# Designing an antibody against an FtsK gamma domain-containing protein

The surface this antibody covers is made of two helices, the loop between them and a stretch just beyond. It offers acidic side chains and backbone groups on one side and a tryptophan-bearing hydrophobic patch on the other. The target is an FtsK gamma domain-containing protein from the Parcubacteria group. All structures and binding effects described here are computed, not measured.

Target sequence: MDDISQILKKAQPKKETNKKIHSELHYWTDIISSAFGEKKKFGMYLGIIKRIGITRARQIFAEIQDSGCESPGKLFVWKSKQTNFKAK

Starting antibody variable domains: VH: EVQLVESGGGLIQPGGSLRLSCAASGLTVSKRAIHWVRQAPGKGLEWVSVLTRNGNTNYADSVKGRFTISRNNSKNTLYLQMNSLRAEDTAIYYCARQSFVYFDSWGQGTLVTVSS VL: DIQMTQSPSSVSASVGDRVTITCRASQGIGESLAWYQQKPGKAPQLLIYAADELYSGVPPRFSGSGSGTDFTLTITSLQPEDFASYYCQQTLLLYRTTFGGGTKVEIK

Predicted starting complex, target first:
Amino acid sequence: MDDISQILKKAQPKKETNKKIHSELHYWTDIISSAFGEKKKFGMYLGIIKRIGITRARQIFAEIQDSGCESPGKLFVWKSKQTNFKAK
Amino acid sequence: EVQLVESGGGLIQPGGSLRLSCAASGLTVSKRAIHWVRQAPGKGLEWVSVLTRNGNTNYADSVKGRFTISRNNSKNTLYLQMNSLRAEDTAIYYCARQSFVYFDSWGQGTLVTVSS
Amino acid sequence: DIQMTQSPSSVSASVGDRVTITCRASQGIGESLAWYQQKPGKAPQLLIYAADELYSGVPPRFSGSGSGTDFTLTITSLQPEDFASYYCQQTLLLYRTTFGGGTKVEIK
């Protein structure tokens, strides 16, 4: 991992980048929490999506919706806790 | 109360074709990911295929290109079309409902024997 | 694919014994592991999910542990009805799920 690359990304247009990320984060938090019928837990979903990232959250969301699971919120929380595995 | 009932097994020669059915009650096959799992006589469980809610499919490498999973929503039934059958396809075939991170409902199985 | 290696392949034990079955994943799967019991002539039945969560109705003498690559199913105080085969399943990739080779528990 290149820490310098991350620092340079954050140093450039921070204001615009933060506004866009914050807006997109809340958008997907609303989509996912609403789809699972758990709008009251918005803060929990927001925290999870911040931690794992929007891209990963959307992948998990799509997978869960495709499964037809009756406890989609519980499954989302479970999958968000699973550590990365490596092909090696 | 969920019930899955497999049927369509039997004796077939190598190279033949057979279609298995999994009739469901207490669940709607179009709203769930449902799997086929097989077990050769005296051997362990082997995952075969899945059909998801949105119609996505996946197959074990051992059956890919030969087996096709499908469903008929009006009959609430899942199917496994098995073509180019081989002796190693001999097994009891189960359908299983995916729930959360496990399979909580299994049928009783149907026996497929592939023999000359 | 994630390969699941289960050991031992069989074990003979007496009623009241403690039996331990192990399962190893070819790569890290977190806690994404289920255990199934299969009695002769019957379909498998879920015992444990998420590595250590007992499924509803499963007697407390069954327990699971582990994370990452190494997992254990333990039966404390083996009963006559526990004569069966046991299978682990990686549930990380449910649309490419895989099972262990199984462990046959024989009561003597």

Numbering is sequential along each chain. Every candidate is made from, and compared with, the best design so far, initially the starting antibody.

## 1. What does heavy-chain T52R do?

It is predicted to impair binding. In CDR-H2, Thr52 hydrogen-bonds to and packs against target Asp66. Arginine could pair with that acid, but no reliable pose emerges, so charge alone seems insufficient in these surroundings.

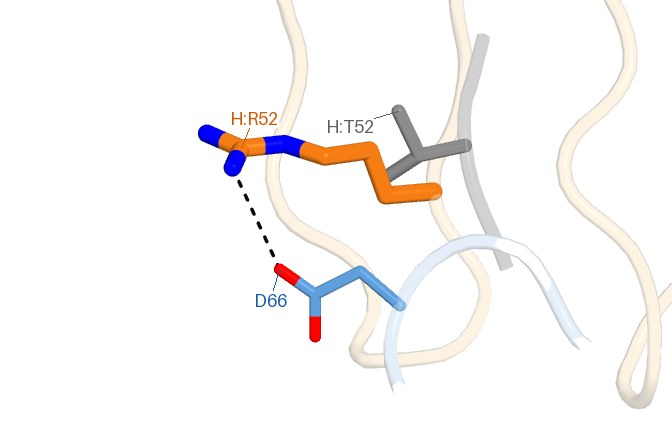
Heavy-chain T52R beside target Asp66, with the old side chain gray, the new one orange and target residues blue. Only one of the repeated predictions is pictured each time, with dashes for its possible hydrogen bonds; the text follows the consensus of the predictions, so the two can differ.

## 2. How does heavy-chain R32K + light-chain L92Y fare?

Predicted affinity holds about steady, so neither substitution is kept. In CDR-H1, lysine preserves Arg32's salt bridge to target Glu70 and hydrogen bond to the Gly68 backbone, but loses its packing. In CDR-L3, Tyr92 trades leucine's contact with target Phe85 for packing on Gln82 and a backbone hydrogen bond to Lys79. Light-chain Leu94 also gains contact with target Glu63.

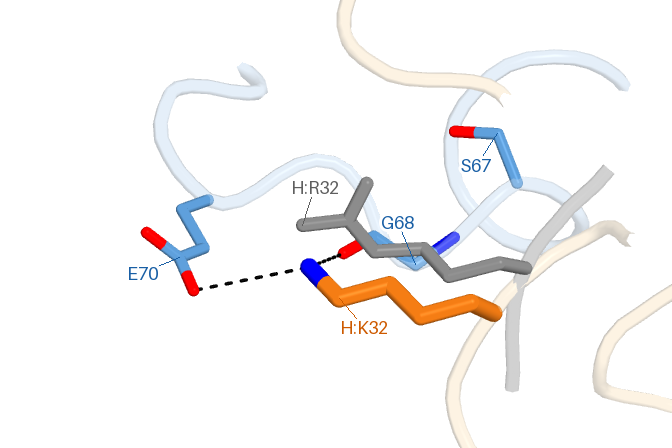
Heavy-chain R32K with target Ser67, Gly68 and Glu70.

## 3. What follows from heavy-chain N54D?

Predicted affinity falls sharply. Asn54 in CDR-H2 hydrogen-bonds to target Asp66 through both side chain and backbone. Aspartate probably repels that acid, and the complex cannot be modelled with confidence.

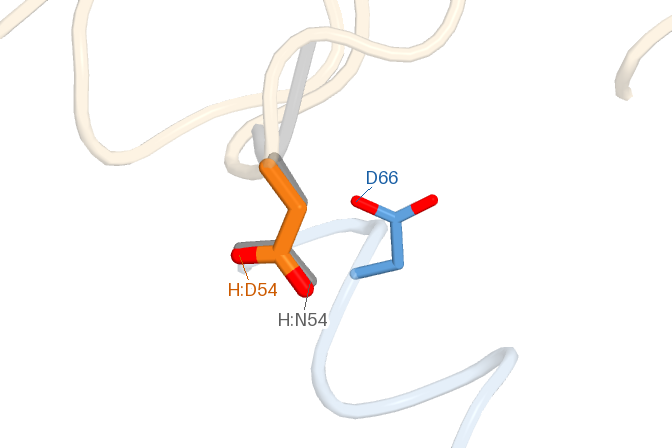
Heavy-chain N54D beside target Asp66.

## 4. What about light-chain A50Q + L93F?

The pair is predicted to impair binding severely, leaving no dependable pose. Ala50 in CDR-L2 rests against target Trp78, while Leu93 in CDR-L3 has no lasting target contact. Glutamine may crowd the tryptophan, though either substitution could be responsible.

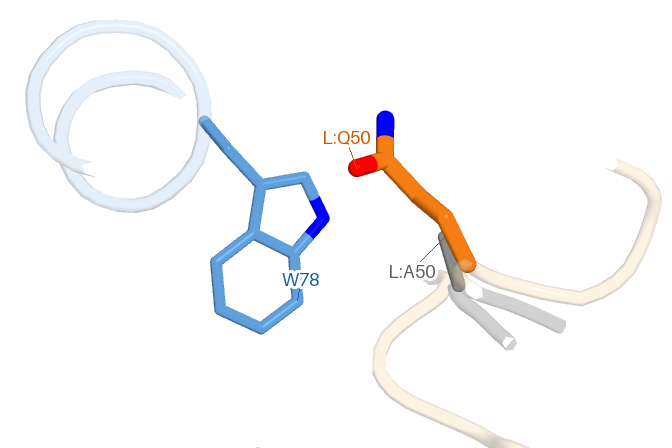
Light-chain A50Q beside target Trp78.

## 5. How does heavy-chain F100Y + light-chain E31D compare?

Predicted affinity drops steeply. Phe100 in CDR-H3 lies against target Lys74, Leu75 and Trp78, and the backbone of Glu31 in CDR-L1 hydrogen-bonds to target Gln82. An added hydroxyl may suit that greasy patch poorly, but the candidate's pose is uncertain and the two effects cannot be separated.

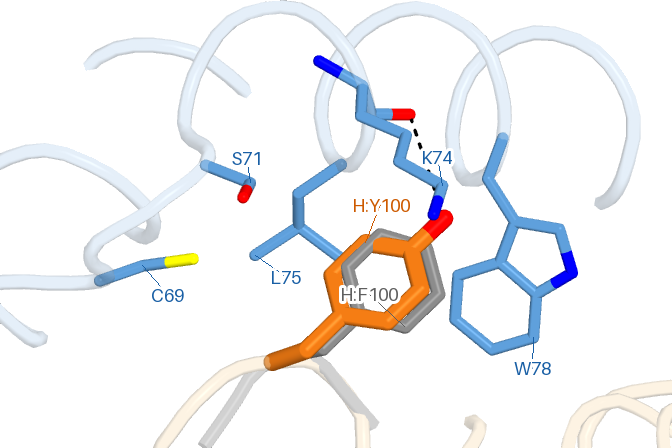
Heavy-chain F100Y with target Cys69, Ser71, Lys74, Leu75 and Trp78.

## 6. What comes of heavy-chain A33V + V101P?

Together they are predicted to impair binding greatly. Ala33 in CDR-H1 forms a backbone-to-backbone hydrogen bond with target Ser67, and Val101 in CDR-H3 leans on target Trp78. Valine's bulk or proline's rigidity could disturb these loops; no trustworthy pose shows which.

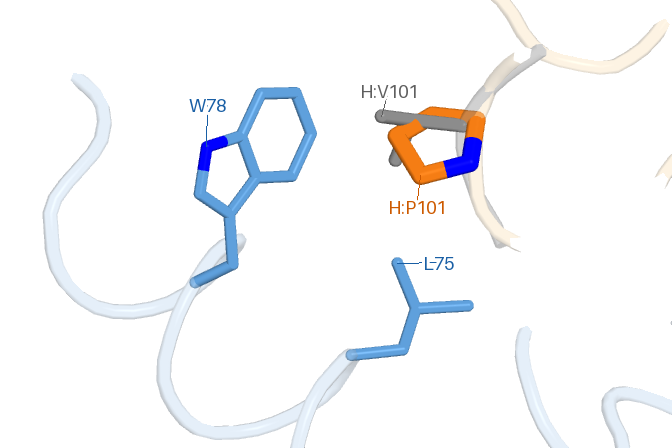
Heavy-chain V101P with target Leu75 and Trp78.

## 7. What happens with heavy-chain R32N + V101W?

There is a large fall in predicted affinity, and the antibody's placement becomes uncertain. Asparagine cannot reproduce Arg32's salt bridge to target Glu70, while tryptophan may be too big for valine's place against target Trp78.

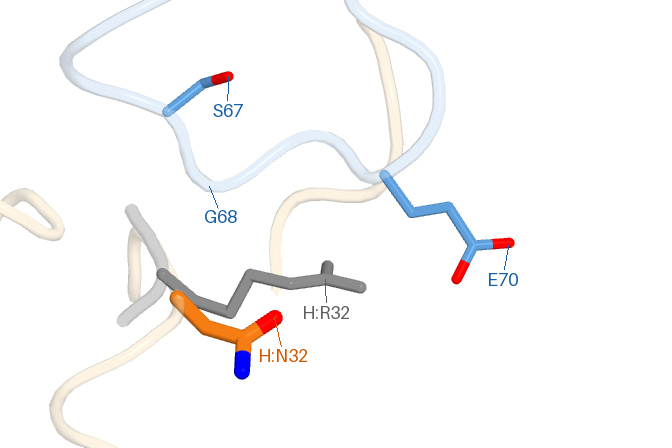
Heavy-chain R32N with target Ser67, Gly68 and Glu70.

## 8. What does light-chain A50L do?

Predicted affinity falls a long way, with no convincing pose. Leucine is hydrophobic, like the alanine touching target Trp78, so size is the likely problem. Crowding would also fit the earlier glutamine result.

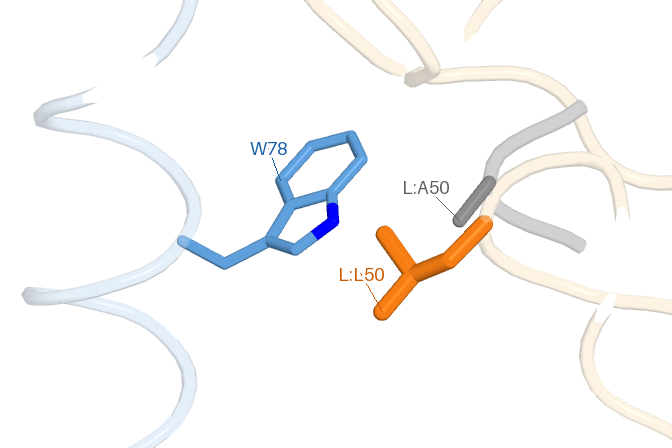
Light-chain A50L beside target Trp78.

## 9. How does light-chain L92V fare?

Predicted affinity is essentially unchanged, and leucine stays. Valine contacts target Phe85 just as leucine does. Taken with the tyrosine candidate, this suggests a tolerant position.

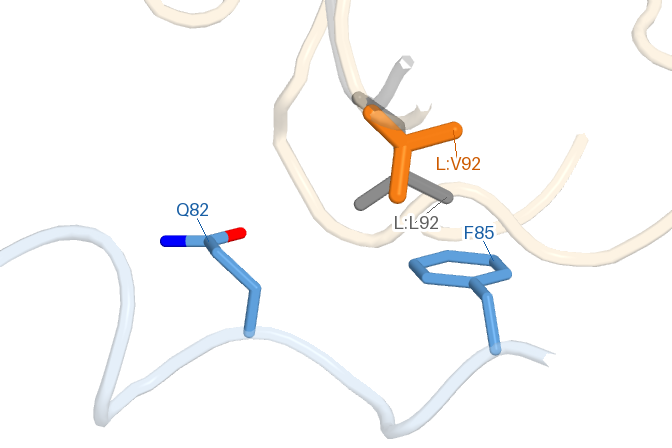
Light-chain L92V with target Gln82 and Phe85.

## 10. What about heavy-chain R53Q?

This substitution is predicted to impair binding. Arg53 in CDR-H2 hydrogen-bonds to the backbones of target Gln65 and Asp66 and packs against the latter. Glutamine yields no settled pose, perhaps because it lacks arginine's reach and positive charge.

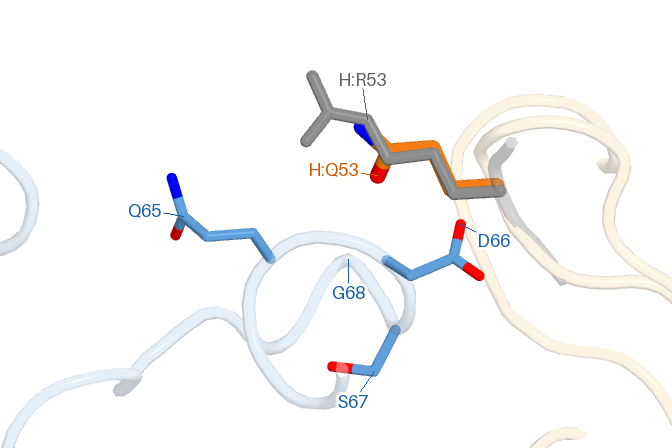
Heavy-chain R53Q with target Gln65, Asp66, Ser67 and Gly68.

## 11. What follows from light-chain S32D?

Predicted affinity plunges. Ser32 in CDR-L1 only grazes target Trp78 and Gln82. Burying a charge beside the tryptophan ring is probably costly, although the resulting model is too uncertain to confirm this.

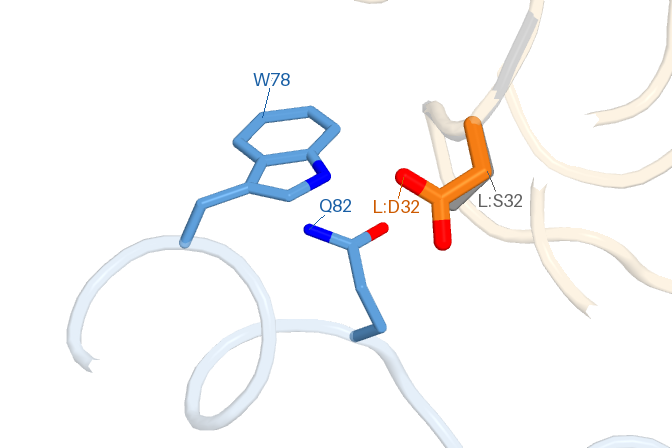
Light-chain S32D, laid onto the earlier design's pose, with target Trp78 and Gln82.

## 12. How does heavy-chain R32L + light-chain A50N compare?

The combination is predicted to impair binding badly and gives no reliable complex. Leucine removes the charge that pairs with target Glu70, and asparagine enlarges the side chain against target Trp78. Either could account for the loss.

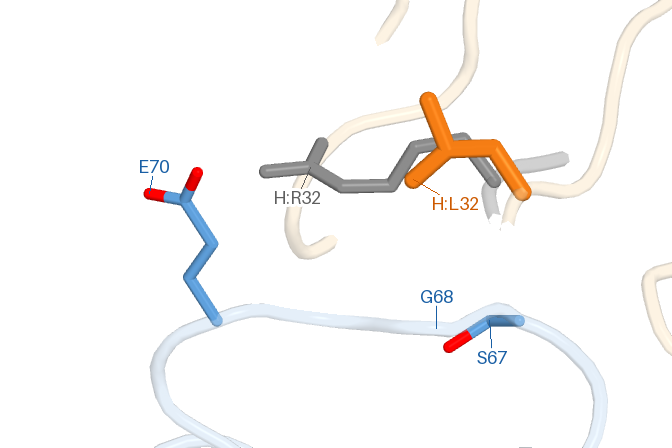
Heavy-chain R32L with target Ser67, Gly68 and Glu70.

## 13. What comes of heavy-chain A33H + F100D?

Predicted affinity declines sharply, and the pose is unresolved. Histidine adds bulk at the backbone contact with target Ser67. Aspartate replaces the ring against target Leu75 and Trp78 with a small charged group. Both plausibly hurt.

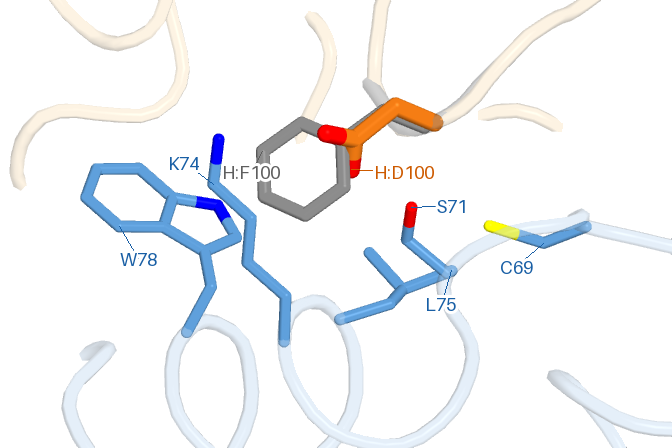
Heavy-chain F100D, laid onto the earlier design's pose, with target Cys69, Ser71, Lys74, Leu75 and Trp78.

## 14. What does heavy-chain N54R do?

Predicted affinity rises sharply, making this the best design so far. Asparagine's hydrogen bonds to target Asp66 give way to a salt bridge. Arginine also hydrogen-bonds to the target's Ala62 backbone and packs along Gln65 and Asp66, while light-chain Tyr95 gains contact with Asp66. Given the loss with aspartate, this position appears to reward positive charge and reach.

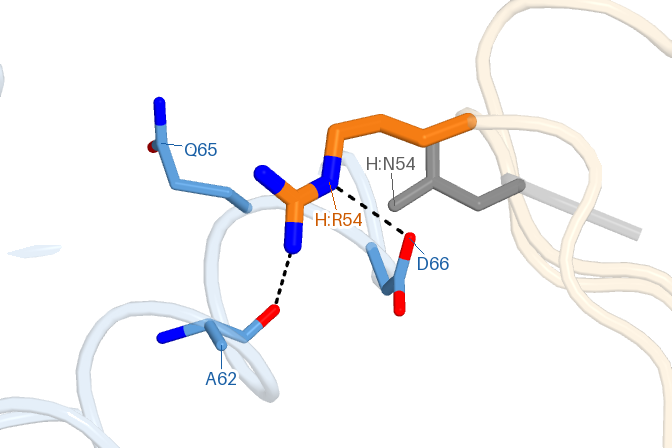
Heavy-chain N54R with target Ala62, Gln65 and Asp66.

## 15. What happens with heavy-chain T52R + light-chain L93N?

The pair is predicted to improve binding, and both are carried forward. Arg52 replaces threonine's hydrogen bond to target Asp66 with a salt bridge. Heavy-chain Arg54 stops packing on that residue, and heavy-chain Asn56 loses its hydrogen bond to it. Asn93, like leucine, has no persistent target contact.

T52R alone lowered predicted affinity in the starting antibody. Its effect may depend on Arg54 or Asn93, or Asn93 may supply the gain indirectly.

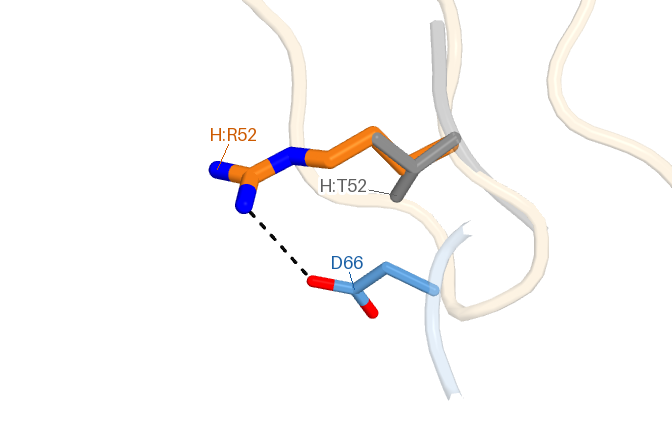
Heavy-chain T52R beside target Asp66.

## 16. How does heavy-chain I34M + light-chain S32A fare?

Predicted affinity rises, and both substitutions join the best design so far. Ala32 packs against target Trp78, which serine merely brushed. A preference for a small nonpolar group would also explain the loss with aspartate. Neither isoleucine nor methionine at position 34 in CDR-H1 steadily touches the target, but an indirect contribution remains possible.

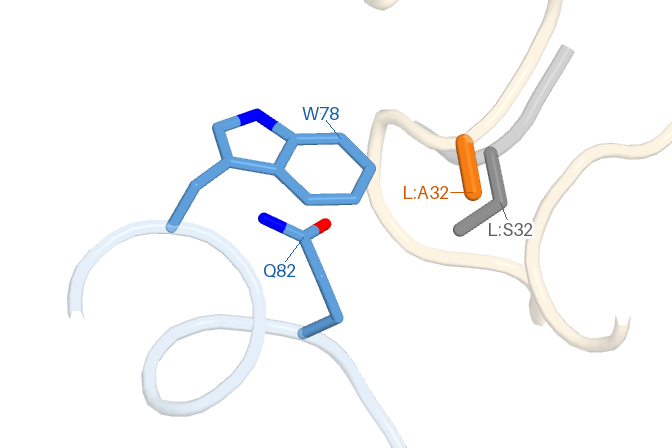
Light-chain S32A with target Trp78 and Gln82.

## 17. What about heavy-chain F100I?

It is predicted to impair binding greatly. Isoleucine keeps contact with target Leu75 but loses Lys74 and Trp78, and heavy-chain Arg54 no longer packs on target Gln65. Hydrophobicity alone seems inadequate: phenylalanine's broad, nonpolar ring probably matters, consistent with the tyrosine and aspartate candidates.

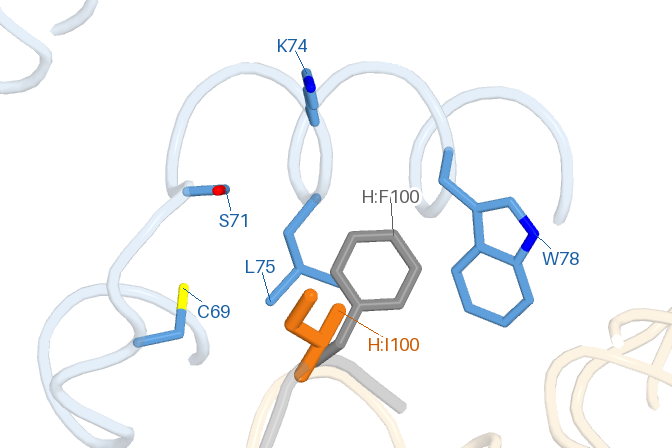
Heavy-chain F100I with target Cys69, Ser71, Lys74, Leu75 and Trp78.

## 18. How does heavy-chain A33H + light-chain Y95N compare?

Predicted affinity falls steeply, with no credible pose. Tyr95 in CDR-L3 hydrogen-bonds to the backbones of target Glu63 and Ser67 and packs on Glu63 and Asp66; asparagine is probably too short to do likewise. Histidine may also crowd target Ser67, which Ala33 now packs against.

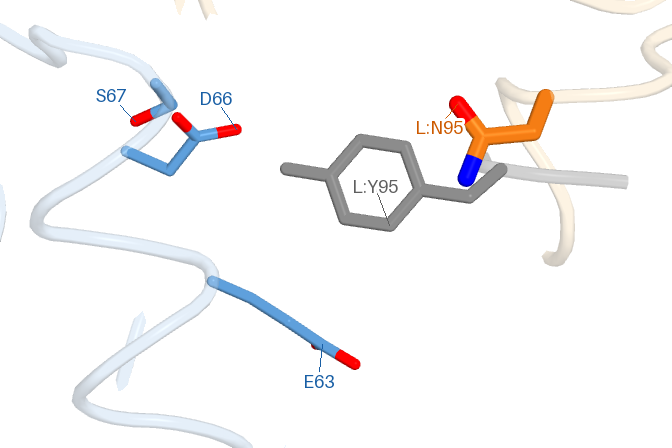
Light-chain Y95N with target Glu63, Asp66 and Ser67.

## What does this target want from a binder?

The best design overall is candidate 16, carrying heavy-chain I34M + T52R + N54R and light-chain S32A + L93N. Its interface is modelled with confidence, and its predicted affinity is far above the starting antibody's.

Final sequence: VH: EVQLVESGGGLIQPGGSLRLSCAASGLTVSKRAMHWVRQAPGKGLEWVSVLRRRGNTNYADSVKGRFTISRNNSKNTLYLQMNSLRAEDTAIYYCARQSFVYFDSWGQGTLVTVSS VL: DIQMTQSPSSVSASVGDRVTITCRASQGIGEALAWYQQKPGKAPQLLIYAADELYSGVPPRFSGSGSGTDFTLTITSLQPEDFASYYCQQTLNLYRTTFGGGTKVEIK

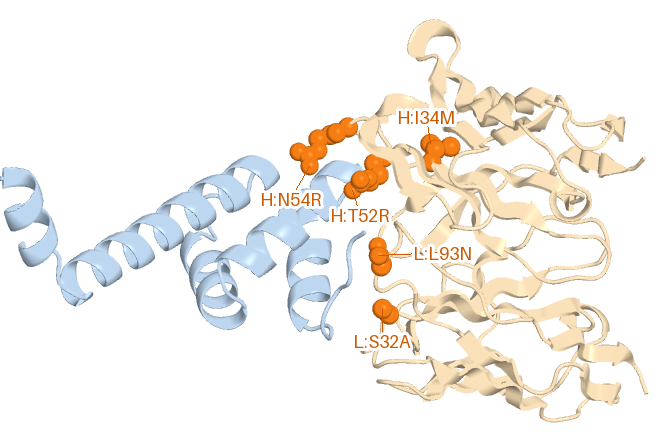
The final complex, with the target pale blue, the antibody pale orange and side chains that differ from the start as orange spheres.

The predictions favor positive charge facing the target's acidic side. Heavy-chain Arg54 and Arg52 form salt bridges with target Asp66, though Arg52 is favored only alongside Arg54 and light-chain Asn93. Heavy-chain Arg53 and light-chain Tyr95 reach the target backbone nearby. Heavy-chain position 32 appears to need arginine or lysine for target Glu70, with a small alanine at position 33 against Ser67.

Around target Trp78, the predictions favor a close nonpolar fit: phenylalanine at heavy-chain 100, valine at heavy-chain 101 and alanines at light-chain 32 and 50. The evidence for Ala32 and Val101, as for heavy-chain positions 32 and 33 and light-chain Tyr95, comes from paired substitutions. Light-chain position 92 is more forgiving.

The clearest things to avoid, according to the predictions, are aspartate at heavy-chain 54 or light-chain 32, extra bulk at light-chain 50, and the loss of heavy-chain Arg53 or Phe100.